The starting design is a nanobody modelled against a DUF493 domain-containing protein from Bacteroidia. Its CDR3 lies across the target's strands, its CDR2 meets a helix, and its framework helps cover the target's C-terminal stretch. Nothing here is measured: every structure and every effect on binding is a prediction.

Target: MEQEKYNKLRYQLMESFSWPSLYMFKFIIPNSDEKVNAIKALFPSETQFSYKTSKDLKFIGITVKKTMESADAVIDIYIKAQSIEGVMML

Starting nanobody: QVQLVESGGGSVQAGGSLRLSCAASGYTSSTLILAWFRQAPGKGDERVAVINGYFGLTNYADSVKGRFTISQDNAKNTVYLQMNSLKPEDTALYYCASFYEGPDDDWEENWGQGTQVTVSS

Folding the sequences together gives this model.
Amino acid sequence: MEQEKYNKLRYQLMESFSWPSLYMFKFIIPNSDEKVNAIKALFPSETQFSYKTSKDLKFIGITVKKTMESADAVIDIYIKAQSIEGVMML
Amino acid sequence: QVQLVESGGGSVQAGGSLRLSCAASGYTSSTLILAWFRQAPGKGDERVAVINGYFGLTNYADSVKGRFTISQDNAKNTVYLQMNSLKPEDTALYYCASFYEGPDDDWEENWGQGTQVTVSS
Repeated sequence: MEQEKYNKLRYQLMESFSWPSLYMFKFIIPNSDEKVNAIKALFPSETQFSYKTSKDLKFIGITVKKTMESADAVIDIYIKAQSIEGVMML
Repeated sequence: QVQLVESGGGSVQAGGSLRLSCAASGYTSSTLILAWFRQAPGKGDERVAVINGYFGLTNYADSVKGRFTISQDNAKNTVYLQMNSLKPEDTALYYCASFYEGPDDDWEENWGQGTQVTVSS
């Protein structure tokens, strides 16, 4: 059920990349320390994050470049991120 | 520049349906995200639904799951919000937003002016 929702993404990831591959995650979330920390918790503690705040300060963008082992590893991050209220994934 | 024009708002009785449209123009990237937000009286903005048509991902606020459906046409220039089983608490100004990937860590966001939805009990 959960994996069926992501079948189109899985197909595109398998077609677009040879795994392992460097993958760029870009999240746009409400500007909240709680939500920023929730995103950071999805990644190892040594992960480097880039941040950008929207002009009206309502949103923050978080960019992560990380070598991912497989399409399913990427999808797992997206599944976990979907539980964060207001998250948008570019 | 991205321009967003909403339509389809109006008044309806509780239990009814409405379909909102958001026409997007002026974008140059296939990684465009389109989202519906709403502003109800006395409440903050709520992201209602989002679609990333490139990845085939949608997400909904818990308050509308099972009742609202976001969709995008084949050209990905128009997004729809089908609103079924409407409740008085769905009364709000509904507006669409686009999130367009920029270079590096940047992005662009654009907002429509909104369309009013009023649900009577």

Numbering runs sequentially along each chain, without an antibody scheme. The binder's Phe99 and Trp107 both rest on target Ile28, while its Glu101, Asp106 and Asp45 form salt bridges with target Lys26, Lys52 and Lys58, respectively. This design is our current lead, and each mutant is built on the lead and compared with it.

We begin with Y54L, F99L and D106Y, which together are predicted to bind more loosely. In CDR3, Tyr106 gives up the salt bridge to target Lys52 and touches target Lys55 instead, though Leu99 still reaches target Ile28 and Met88. In CDR2, Leu54 loses the backbone hydrogen bond to target Gln12. The whole pose shifts, so blame is hard to assign.

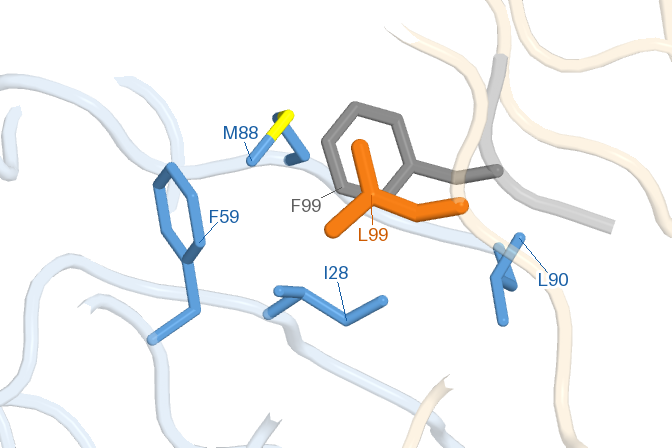
F99L beside target Ile28, Phe59, Met88 and Leu90, with the old side chain gray, the new one orange and the target's residues blue. Here and below, any dashes link polar atoms that lie close in one sampled model; the description keeps to bonds found in a majority of the models.

Once L57I is introduced, predicted binding is neither tighter nor weaker. Both isomers lean against Tyr6 on the target's helix, so the exchange seems to preserve this greasy contact. We keep the lead.

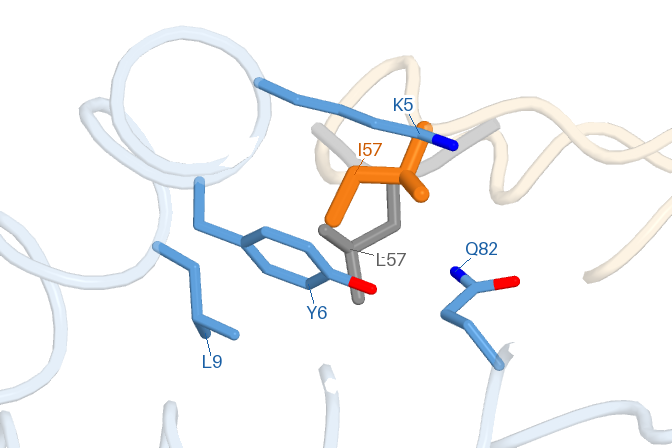
L57I near target Lys5, Tyr6 and Leu9.

With F55L, F99L and D106N, the binder likely ranks below the lead. No reliable pose emerges. Two rings shrink, including Phe55, which sat against target Leu9 and Leu90, and the charge that paired with target Lys52 disappears.

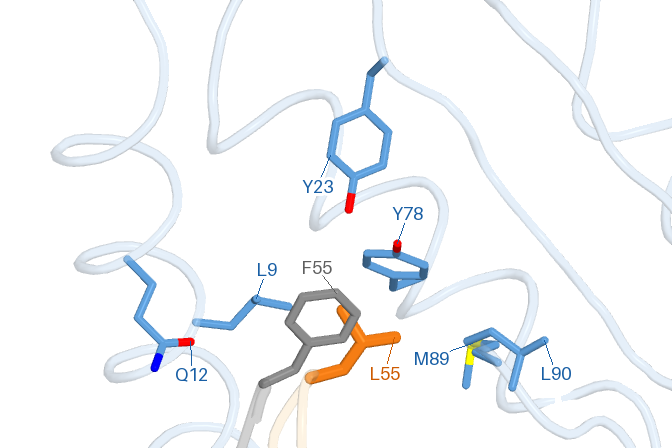
F55L among target Leu9, Tyr78, Met89 and Leu90.

For Y54Q, the computed verdict is neutral. Tyrosine bonded to target Gln12 through backbone, and glutamine only brushes target Lys8 and Gln12. The ring appears dispensable, but the lead stands.

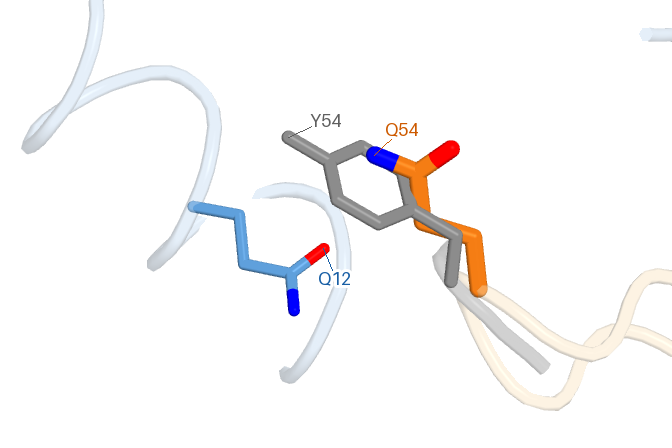
Y54Q beside target Gln12.

The mutant carrying N59M, D105V and D106Y is predicted to hold the target more loosely. The binder's Met59 gains contact with target Val87, Met88 and Met89, where asparagine only grazed target Gln82. But Val105 leaves target Ser50 and Thr63, and Tyr106 finds no stable partner. Losing the two aspartates plausibly outweighs the new packing.

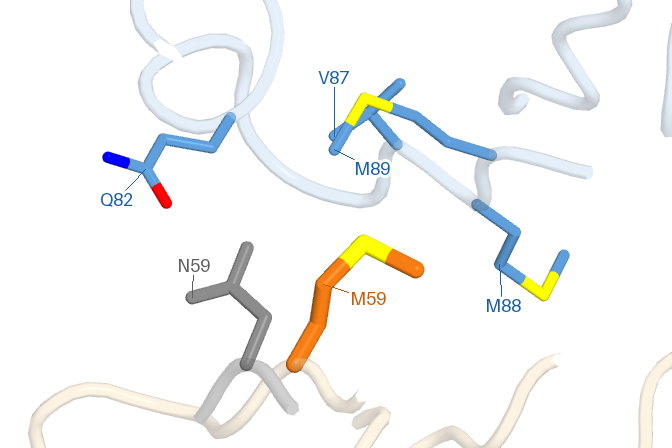
N59M beside target Gln82, Val87, Met88 and Met89.

Once V50I, G56K and W107Y go in, we get a far weaker predicted binder, with no dependable pose. Trp107 spanned target Ile28, Lys52 to Ser54, Ile60 and Gly61, a lot for tyrosine to cover. The extra bulk by target Met88, or a new positive charge near target Lys5 and Lys8, could also hurt.

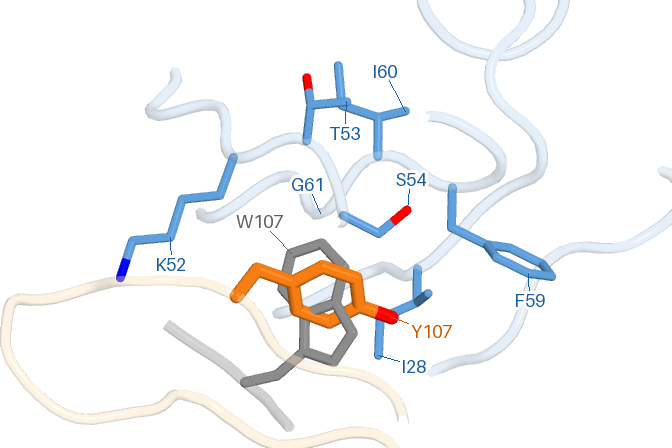
W107Y by target Ile28, Lys52, Ser54 and Gly61.

With F55I, F99L and E109D, the binder likely falls far below the lead. The model cannot place it with confidence. Two aromatic contacts are replaced, while position 109 keeps its negative charge, which in the lead sits near target Asp56.

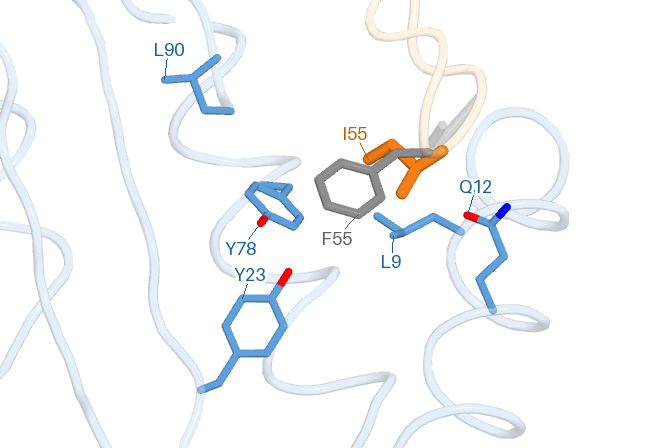
F55I laid onto the earlier pose, near target Leu9, Tyr78 and Leu90.

Looking at F55Q, T58V and F99L, the prediction is strongly unfavorable. Again there is no trustworthy pose. The binder's Thr58 hardly met the target, so suspicion falls on the two lost rings, though this mutant cannot separate them.

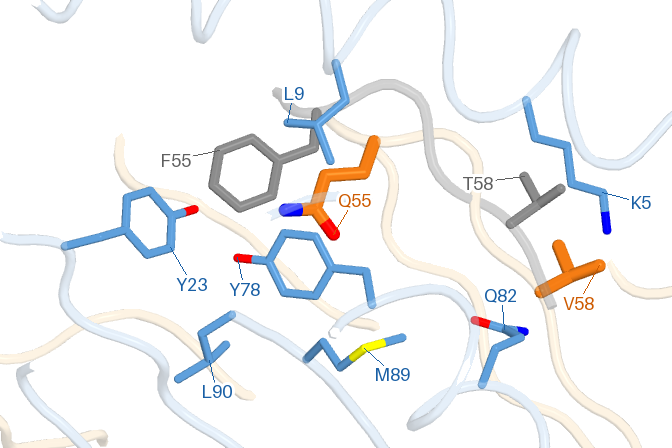
F55Q and T58V near target Lys5, Leu9, Gln82 and Leu90.

Next come G56R, L57D and F99R, predicted to bind much more loosely. The complex is too uncertain to read. Charges replace the nonpolar side chains that met target Tyr6, Ile28 and Met88, and burying them would presumably be costly.

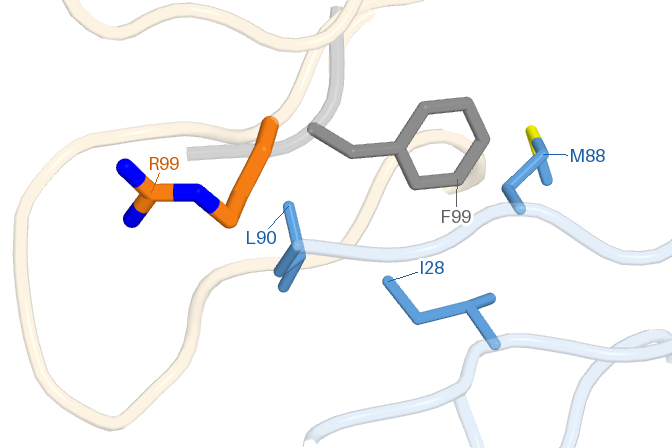
F99R laid onto the earlier pose, by target Ile28, Met88 and Leu90.

Introducing G53N, F99T and D105T makes a much weaker binder in the prediction. No convincing pose is found. Threonine may be too small to replace Phe99, but the other substitutions also alter contact sites: Gly53 bonded to target Lys8, and Asp105 lay against target Ser50 and Thr63.

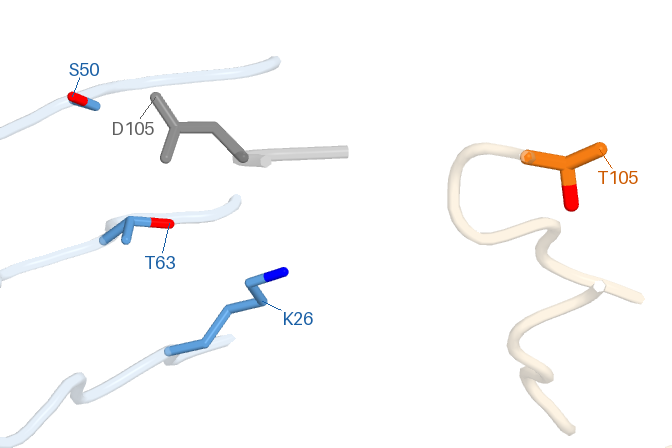
D105T laid onto the earlier pose, near target Lys26, Ser50 and Thr63.

With E101S, the binder likely ranks above the lead. Glutamate formed a salt bridge with target Lys26; serine hydrogen-bonds to that lysine and also nestles against target Leu90. Elsewhere, the binder's Asp104 pairs with target Lys65. A small polar group may fit this spot better than a long charged one, even at the price of a salt bridge. This mutant becomes the current lead.

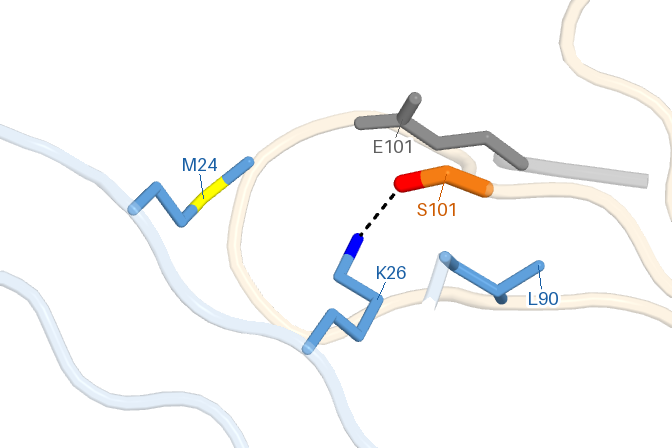
E101S beside target Met24, Lys26 and Leu90.

For Y54R, L57I and E109N, the computed verdict is favorable. Arg54 trades the bond to target Gln12 for hydrogen bonds to target Tyr23 and the backbone of Leu90. Ile57 keeps leucine's contacts, by now target Lys5 and Tyr6. Asn109 removes the negative charge near target Asp56, which now bonds to the binder's Trp111. L57I alone was neutral earlier, so the other two are likelier contributors. All three carry forward.

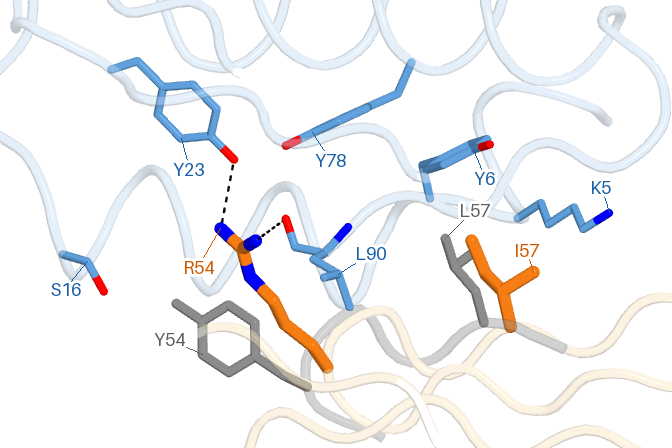
Y54R and L57I near target Lys5, Tyr6, Tyr23 and Leu90.

Adding I33V, Y100K and G102L gives tighter predicted binding. In CDR1, Val33 touches target Met88 and Leu90 as isoleucine did. Lys100, like tyrosine, only skims target Leu90, and Leu102 keeps glycine's backbone bond to target Lys26. The binder's Val50 regains target Met88 while Asp104 loses target Lys65, so the contacts offer no clear explanation. This is our new lead.

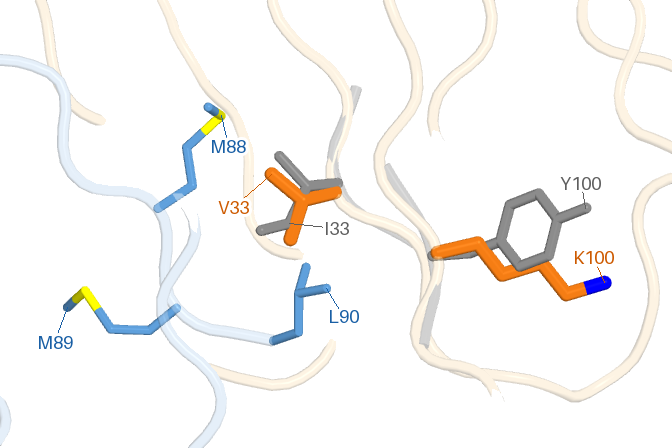
I33V and Y100K beside target Met88, Met89 and Leu90.

Once I57T, N59L and L102R are introduced, modelled binding is about the same. Thr57 retains target Tyr6 but loses Lys5, and Leu59 turns a hydrogen bond with target Gln82 into packing. Arg102 keeps the bond to target Lys26, as we might expect of a backbone contact. The lead stays.

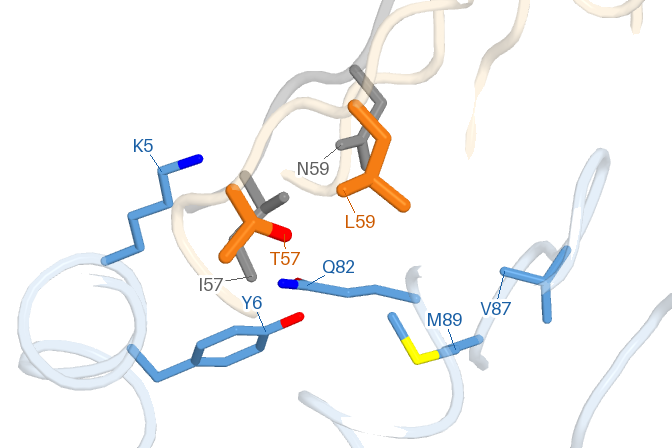
I57T and N59L near target Lys5, Tyr6 and Gln82.

With F99L alone, the binder likely ranks far below the lead. Phenylalanine bridged target Ile28, Phe59 and Met88, and with leucine no reliable pose remains. Here the substitution is isolated, suggesting that this patch needs the ring's broad, flat surface. That fits the earlier losses with leucine, arginine and threonine at this position.

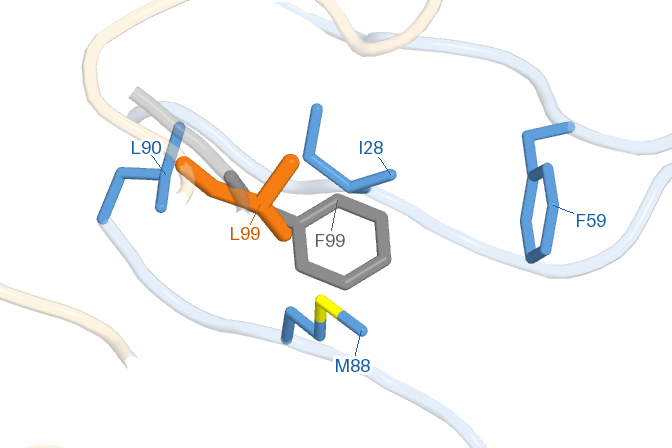
F99L among target Ile28, Phe59, Met88 and Leu90.

Looking at G53P, D106E and W107L, the predicted verdict is very unfavorable. Proline, which has no backbone NH, loses the bond to target Lys8. Glu106 keeps its charge yet loses both the salt bridge to target Lys52 and the backbone bond to target Lys26. Leu107 covers less than tryptophan and drops its hydrogen bonds with target Lys52. Any of these could matter.

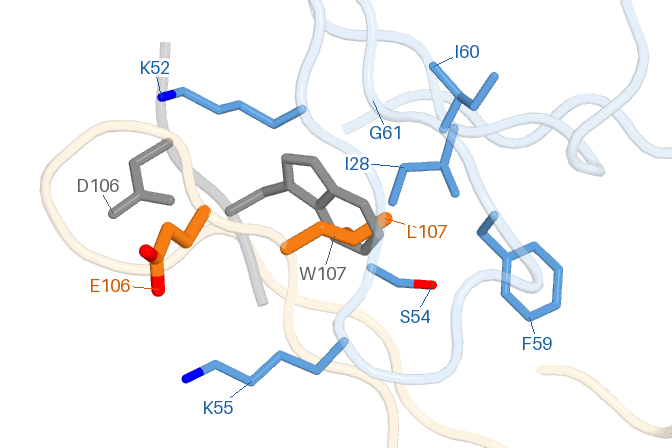
W107L and D106E near target Ile28, Lys52, Ser54 and Phe59.

The combination of I57L, D104S and W107F is expected to bind more loosely. Leu57 and Ser104 preserve their predecessors' contacts. Phe107 covers much the same surface as tryptophan but loses the hydrogen bonds with target Lys52, one of which probably needs the indole NH. The binder's Arg54 also lets go of the target's Leu90 backbone, so the cause may be shared.

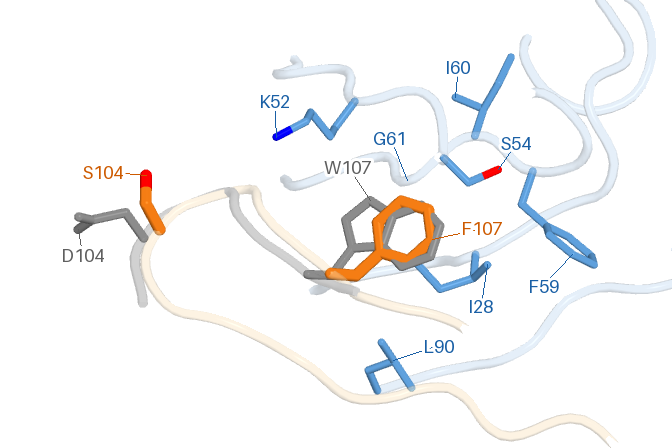
W107F and D104S near target Ile28, Lys52, Phe59 and Leu90.

Once F99L, D104K and D105Y are in place, predicted binding is far weaker, and the pose is unresolved. F99L was enough for that on this same lead, so we learn little about replacing the aspartates near target Lys26, Ser50 and Thr63.

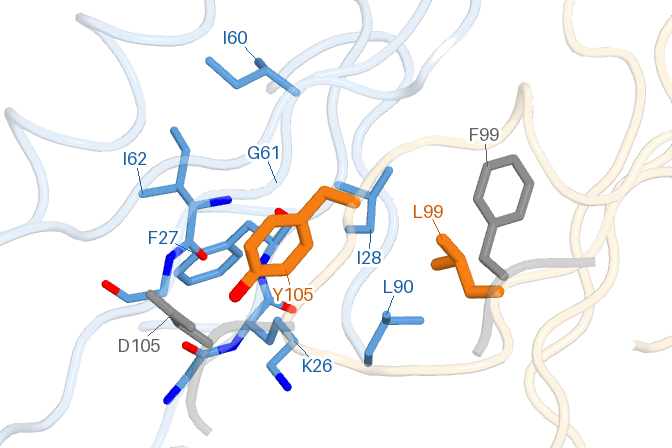
D105Y and F99L laid onto the earlier pose, near target Lys26, Ile28 and Thr63.

The best design overall therefore carries I33V, Y54R, L57I, Y100K, E101S, G102L and E109N. It has a confidently modelled interface and is predicted to bind far better than the start.

Final nanobody: QVQLVESGGGSVQAGGSLRLSCAASGYTSSTLVLAWFRQAPGKGDERVAVINGRFGITNYADSVKGRFTISQDNAKNTVYLQMNSLKPEDTALYYCASFKSLPDDDWENNWGQGTQVTVSS

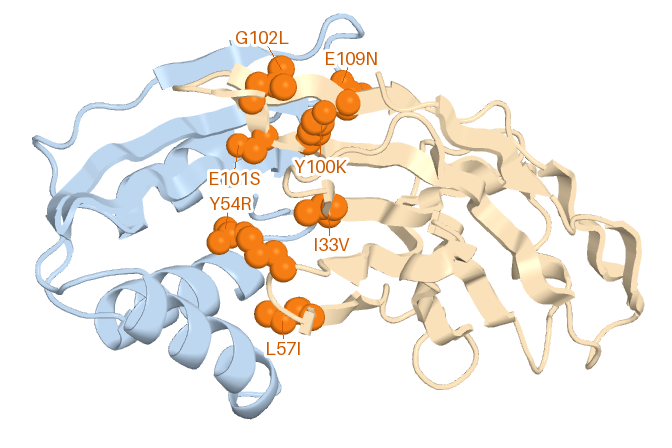
The whole final complex, with the target pale blue, the binder pale orange and the side chains that differ from the start as orange spheres.

So what does this target want? The predictions favor phenylalanine at binder position 99, over target Ile28, Phe59 and Met88, and a small polar serine at 101, between target Lys26 and Leu90. Both are supported by single substitutions. On evidence from combinations, they also favor Trp107 along the strands, Asp106 paired with target Lys52, Phe55 against target Leu9, and glycine at 53. Arg54 reaching the target's C-terminus and an uncharged residue at 109 belong to a winning combination, while 57 and 102 tolerate some variety.

The predictions argue against shrinking the aromatic anchors, putting charge on the hydrophobic patches, or replacing Asp106, even with glutamate.